# Minibinder design against a bacterial SCP2 sterol-binding domain-containing protein

Target, the SCP2 domain protein: MGGRGGADGHRAIGRRVLSGHVPAAVEEEELSTPADKFAEIRTRLEQNPQKLAGLTAVYQFELSGENGGTWHVDIKDGGGTLQEGPAANPGVTILMAADDFVALTDGKLDGTMAFMSGKLKVRGDMGLAMKLQSLVA

Starting binder: GDEEVEKLAEKMLQELIEEFKSLSDEEKMNYVQEAMDELRDFVEKRMKDPKRVERVLRRFLRVMMKEYNKWFKEYKKRKAQ

Modelled complex:
């Protein structure tokens, strides 16, 4: 039985999270969530482990609001892994709204602008934060 | 006007830079976030032109990162021993 959501964003109950497969022809609205974006990031890290050669760090993402949560990416020279939940000892934590994170990864929100506007907050190593775009793009 | 607000914010920036220099290593690690939060709150509440807010904050971030990078370079040398 196929699921089908509404086509627009003015529903009375918050934004619906689509947990399964949705036929593309049924919806033109944005369906991306942080979980979707992290799955894409995980795939890129698995396919191109050398992209992050020379970087050893743990990035934690604390995303607020609907579809938010906590994820971390453990990067070792030559590869990385993605996990849900907090890391034991992150080098840097990025805090932002879930929708802003999706916009950041879509290239619709610039990371420096997000930081300057307060949409992106940093806890920990600011130098690692400045390398964020290489990780999420 | 916005020019006067920018001049006051520049004074705030200089005071924040002097404070940064006296902080411990642990305090310095998070200080750029803290300083930029204060500067952003000040200028966003008082400046009318959003493009000027963007330019001012981008410049202030560049100045703060210059001080941060000077410290971080020395910090790494100490940790490498």
């Amino acid at each position: 039985m196929g699921g089908r959501g509404g086509a627009d964003g003015h529903r009375a109950i918050g934004r619906r999270v689509l947990s399964g497969h949705v036929p593309a022809a049924v919806e033109e609205e944005e369906l991306s969530t942080p979980a979707d974006k992290f799955a894409e990031i995980r795939t890129r890290l698995e396919q191109n482990p050398q992209k992050l050669a020379g970087l050893t760090a743990v990035y934690q993402f604390e995303l607020s609001g609907e579809n938010g949560g906590t994820w971390h990416v453990d990067i070792k020279d030559g590869g990385g892994t993605l996990q849900e939940g907090p890391a034991a000892n992150p080098g840097v934590t990025i805090l932002m709204a879930a929708d802003d994170f999706v916009a950041l990864t879509d290239g619709k929100l610039d990371g420096t602008m997000a930081f300057m506007s307060g949409k992106l907050k940093v806890r920990g190593d600011m130098g690692l934060a400045m390398k964020l775009q290489s990780l999420v793009a | 006007g916005d020019e006067e607000v920018e001049k006051l914010a520049e004074k705030m920036l200089q005071e924040l830079i002097e404070e940064f220099k006296s902080l411990s290593d642990e305090e310095k690690m998070n200080y750029v976030q803290e300083a930029m939060d204060e500067l952003r709150d000040f200028v966003e509440k008082r400046m009318k032109d959003p493009k000027r807010v963007e330019r001012v904050l981008r410049r202030f971030l560049r100045v703060m990162m210059k001080e941060y990078n000077k410290w971080f370079k020395e910090y790494k040398k100490r940790k490498a021993q």

All structures and binding effects here were calculated, and only experiments could confirm them.

## Around target F115 and K121

Round 1 introduced R40E/L61I into the starting design, and the predicted effect was negative. Binder R40, in helix 2, had rested against target S117 near the like charge of K121, while L61, in helix 3, lay against target F115. Glutamate might have been expected to suit the nearby lysine, but the variant could not be placed reliably, leaving the cause open. The starting design remained the current lead.

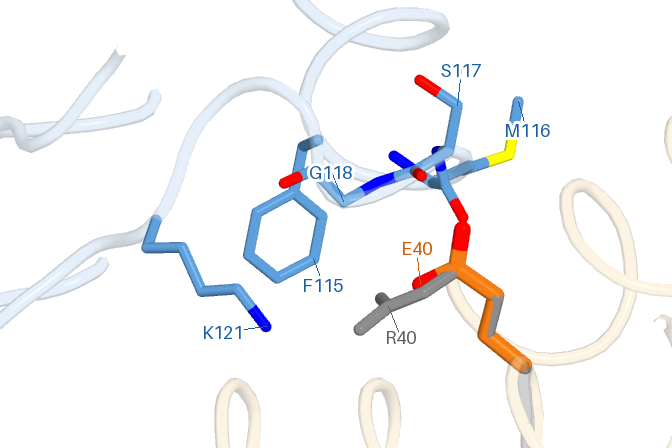
R40E near target S117 and K121, with the variant laid onto the earlier pose, the old side chain gray, the new one orange and target residues blue. Each close-up shows one of several predicted models, with close polar atoms joined by dashes; the discussion ignores those that don't recur across predictions.

In round 2, Q33Y/L57K was strongly disfavored by the calculation. Binder Q33 had lain against target F115 and K121 and hydrogen-bonded to the V122 backbone, and L57 had touched target M116. No dependable pose emerged. Losing the glutamine amide or putting a charge beside methionine could each have been costly.

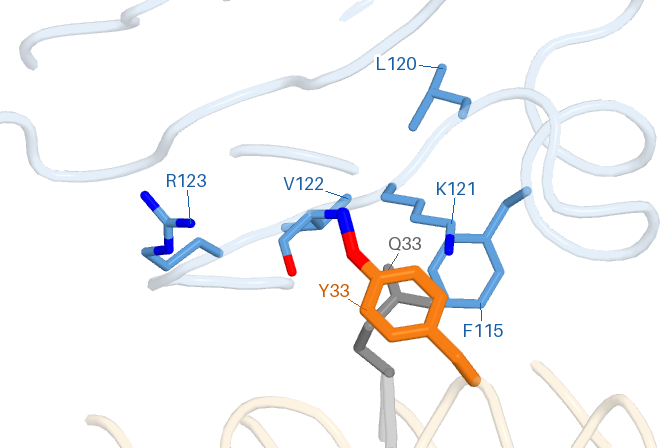
Q33Y beside target F115, K121 and V122.

M36R/Y68S, in round 3, was predicted to impair binding. Binder R36 kept the methionine's contact with target F115, added a hydrogen bond to its backbone and reached M116. Binder Y68 had covered target M126 and bonded to its backbone, whereas the small serine only grazed it. That loss may have outweighed the gains, which included a bond from binder N69 to the target G127 backbone.

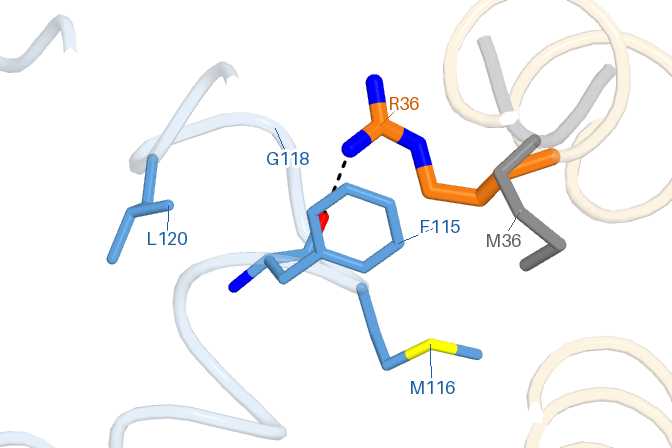
M36R beside target F115 and M116.

Round 4 tested R40F/Y68T, computed to be highly unfavorable. It removed both the arginine beside target S117 and the ring over target M126. With no trustworthy pose, their effects could not be separated, though a small residue at binder position 68 had again accompanied a setback.

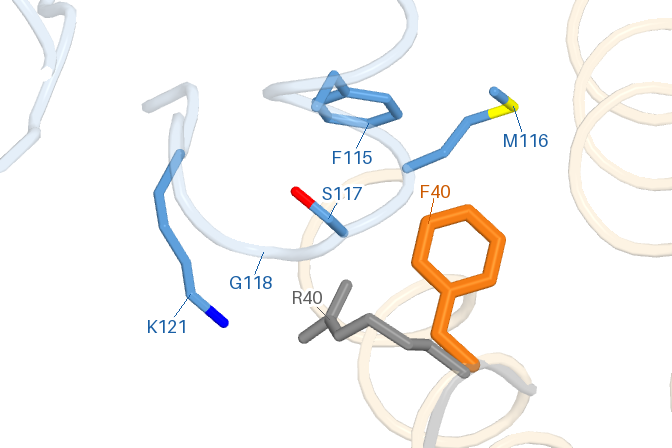
R40F near target S117 and K121, with the variant laid onto the earlier pose.

## The target's exposed methionines

V32F/M65L made the round 5 variant less likely to bind, by the model. Binder V32 had nestled against target F115 and M126, but the bulkier phenylalanine found no stable contact. Binder L65 kept the methionine's contact with target M126 and added M130. The ring may have fitted poorly where valine had sat.

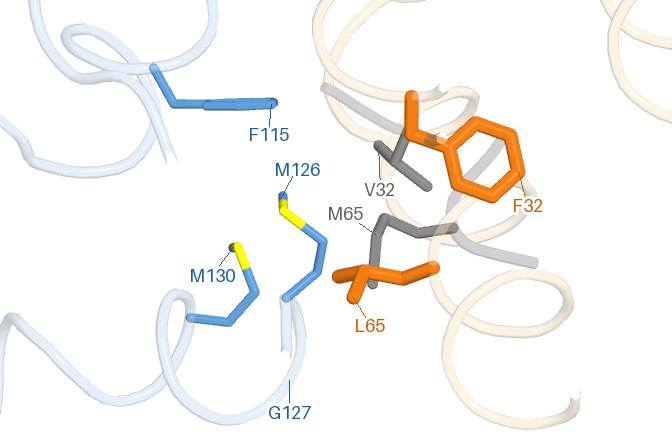
V32F and M65L near target F115, M126 and M130.

For D37E/E54L, in round 6, the predicted effect was negative. Binder D37 had formed a salt bridge with target K121, while the longer glutamate merely brushed M116 and G118. Binder L54 touched target M113, as E54 had. Binder R58 gained a hydrogen bond to target T112, but V32 lost target M126 and M36 lost target F115, suggesting a shift away from the hydrophobic patch.

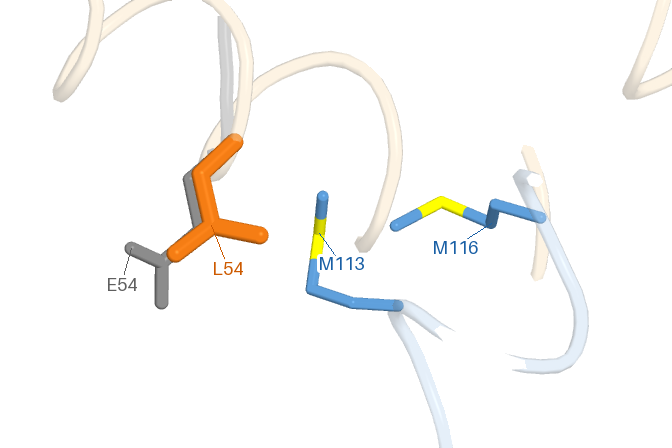
E54L near target M113 and M116, with the old binder laid onto the new pose.

The calculation also disfavored E54Q/M65Q in round 7. Binder Q54 kept little contact with target M113, and Q65 lay against target M130 instead of M126. A polar amide was plausibly a poor partner for these nonpolar side chains. The starting design was still the current lead.

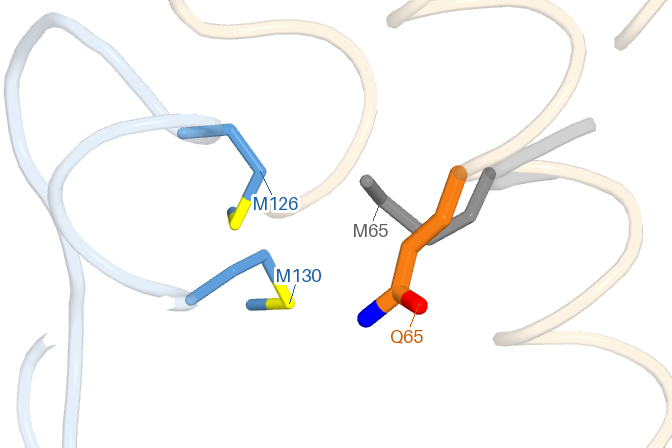
M65Q beside target M126 and M130.

In round 8, L61I/Y68W was predicted to improve binding, and it became the current lead. Binder I61 reached target M116 as well as F115. Binder W68 gave up the tyrosine's backbone hydrogen bond but spread across target D125 and M126, while Q33 lost contact with target F115. The broader ring may have buried more surface, although neither substitution was tested alone.

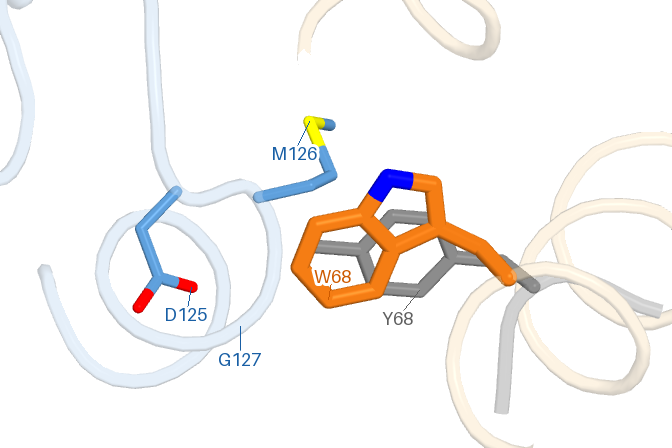
Y68W beside target D125 and M126.

## Around target M116 and S117

Round 9 added R40E/E44K, with a strongly negative predicted effect. In the current lead, binder R40 hydrogen-bonded to the backbones of target F115 and M116 and lay against M116 and S117, whereas E44 had no consistent contact. The variant's pose was uncertain. Glutamate cannot donate such bonds, which may have mattered more than any attraction to target K121.

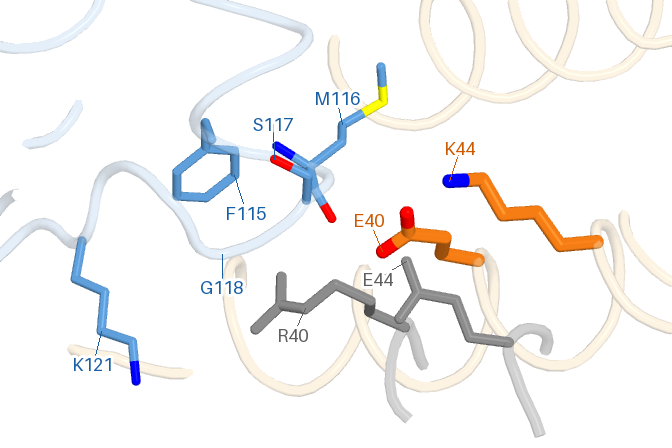
R40E and E44K, with target F115, M116, S117 and K121.

M12F/I61L, in round 10, was computed to be favorable and became the current lead, retaining W68. Binder position 12, in helix 1, made no lasting target contact as either residue. The restored L61 touched target F115 but not M116, and binder Q33 regained that phenylalanine while V32 lost it. These exchanges did not clearly explain the gain. F12 might have helped the binder's own packing, but its contribution was not isolated.

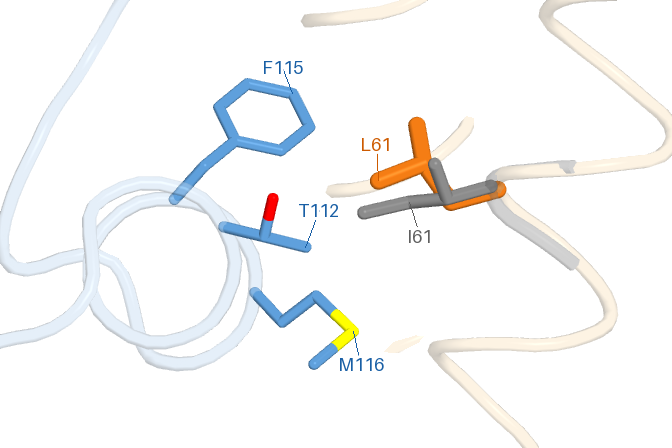
I61L near target F115 and M116.

With R40Y/R58E, the round 11 variant was much less likely to bind, by the model. Binder Y40 lay against target M116 and S117. Binder R58 had rested on target M116, but glutamate there sat near target D110 and probably repelled it. Despite added nonpolar contacts from binder V32 and M36, binder M29 and N30 both lost their hold on target G124.

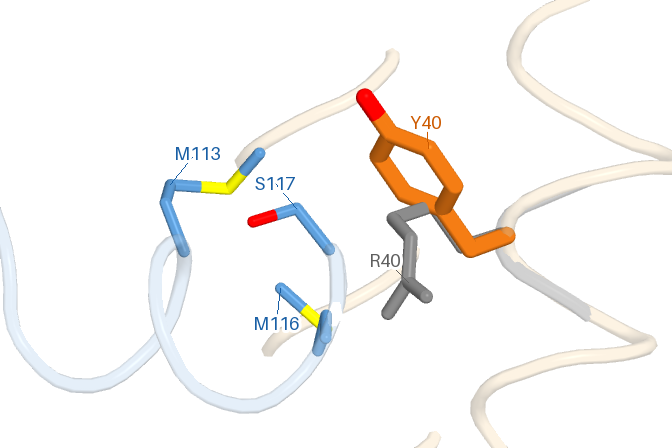
R40Y near target M116 and S117, with the old binder laid onto the new pose.

## The target strand and the G124 loop

Round 12 brought Q33M/R58V, which was predicted to impair binding severely. No reliable pose was found. Methionine resembles glutamine in size but could not have replaced its hydrogen bond to target V122, and valine has far less reach than the arginine that had met target M116.

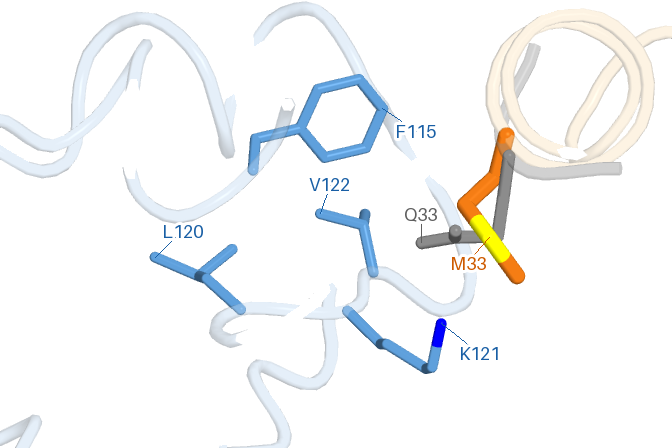
Q33M beside target F115, K121 and V122.

The calculation heavily disfavored Q33E/L57F in round 13. Binder F57 touched target T112, F115 and M116, where leucine had only skimmed M116. Binder E33, however, kept only target F115 and lost the V122 hydrogen bond. Also gone were the binder's contacts with target G124 and its salt bridge to target K121. Tyrosine, methionine and glutamate all lack glutamine's amide, suggesting that this group helped align helix 2 with the target strand.

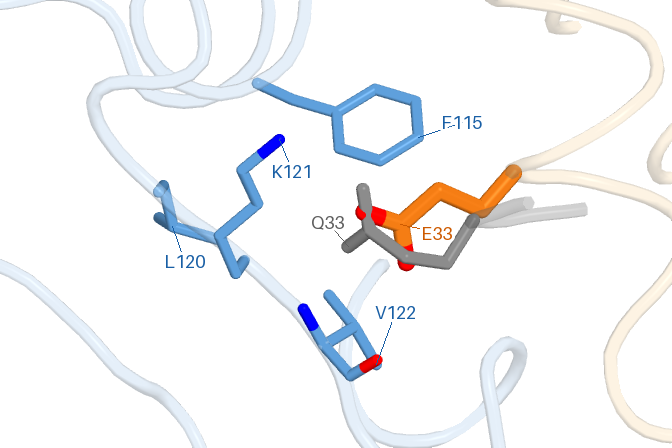
Q33E beside target F115, K121 and V122.

In round 14, M29N/V32F had a large negative predicted effect. Binder M29 had lain against the loop at target G124, while the shorter asparagine scarcely reached G124 and D125. Binder F32 this time touched both target F115 and M126, so its lost contacts in round 5 were not a general explanation. Weaker cover of the loop, or crowding by the ring, may have contributed.

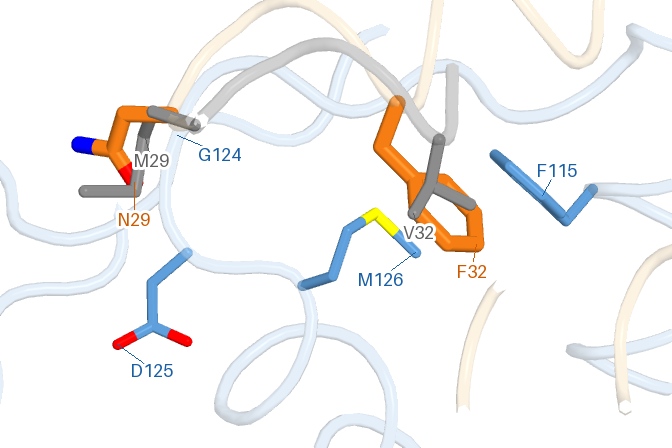
M29N and V32F near target F115, G124, D125 and M126.

## The hydrophobic patch and its charged edge

L57I/L61V, in round 15, was computed to be very unfavorable. Binder I57 made firmer contact with target M116 and V61 still touched target F115, though binder Q33 lost that ring. The contacts explained little of so large a drop. Both new residues branch close to the backbone and suit helices less well than leucine, but I61 had appeared in an improved design, so branching alone was insufficient as an explanation.

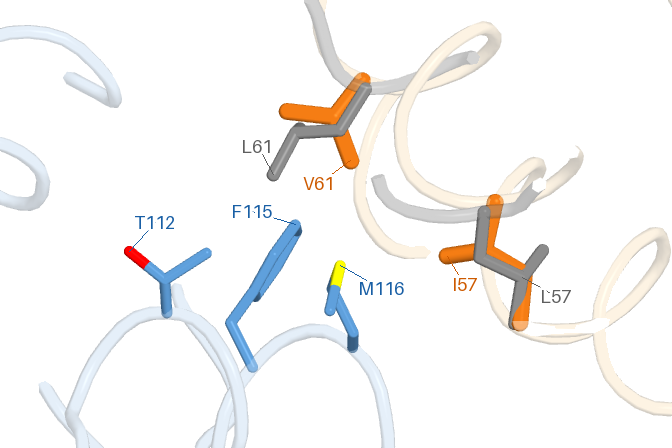
L57I and L61V near target F115 and M116.

Round 16 tested D37E/M65L and was strongly disfavored by the calculation. Binder E37 preserved the salt bridge to target K121, and L65 kept both target M126 and M130. Elsewhere, binder N30 lost its bond to the target G124 backbone, V32 moved from target M126 to F115, and M36 gained target M116. Even conservative substitutions had apparently altered how helix 2 sat.

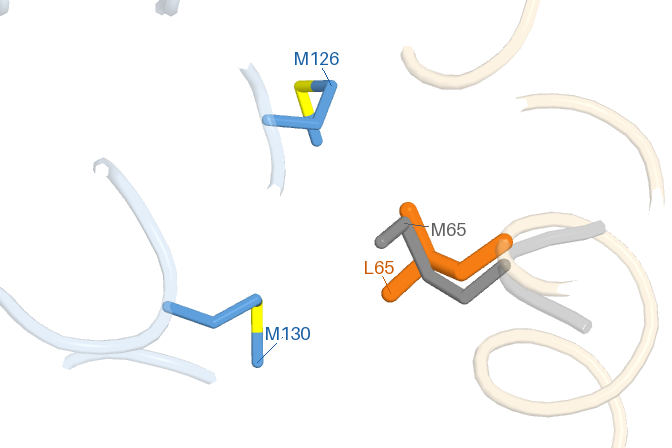
M65L beside target M126 and M130.

## What the target wants

The best design was the round 10 lead, carrying M12F/Y68W relative to the start. It was predicted to bind far better than the starting design, with a confidently modelled interface.

Final binder: GDEEVEKLAEKFLQELIEEFKSLSDEEKMNYVQEAMDELRDFVEKRMKDPKRVERVLRRFLRVMMKEWNKWFKEYKKRKAQ

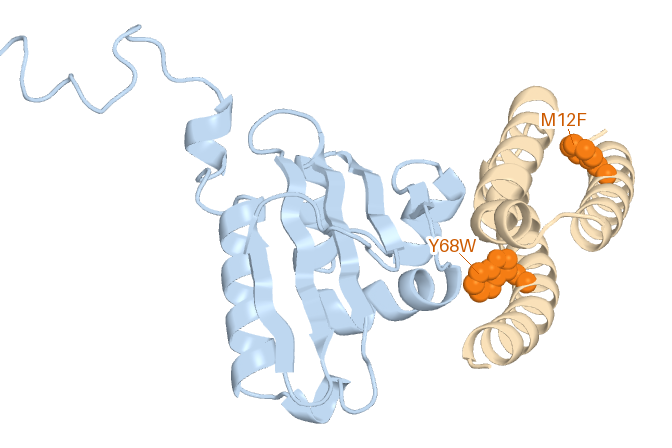
The final complex, with the target pale blue, the binder pale orange and the side chains that differ from the start as orange spheres.

Because substitutions came in pairs, individual preferences remained inferences. The predictions favored nonpolar cover for target F115, M126 and M130, supplied by binder V32, M36, L61 and M65. They favored a large aromatic residue at binder position 68, with W68 and neighbouring F72 meeting the target's D125–M126 region. F12 belonged to the best design without contacting the target.

Along helix 2, the calculations favored binder M29 and N30 against target G124, the Q33 amide at the target V122 backbone, and the short acid D37 opposite target K121. Long side chains at binder R40, E54 and R58 met target S117, M113 and M116, respectively.

The predictions argued against replacing binder Q33 or R40, despite the arginine's proximity to a target lysine. They also disfavored designs with a small residue at binder position 68, a bulky ring at 32, leucine or glutamine at 65, or an acid at 58 near target D110.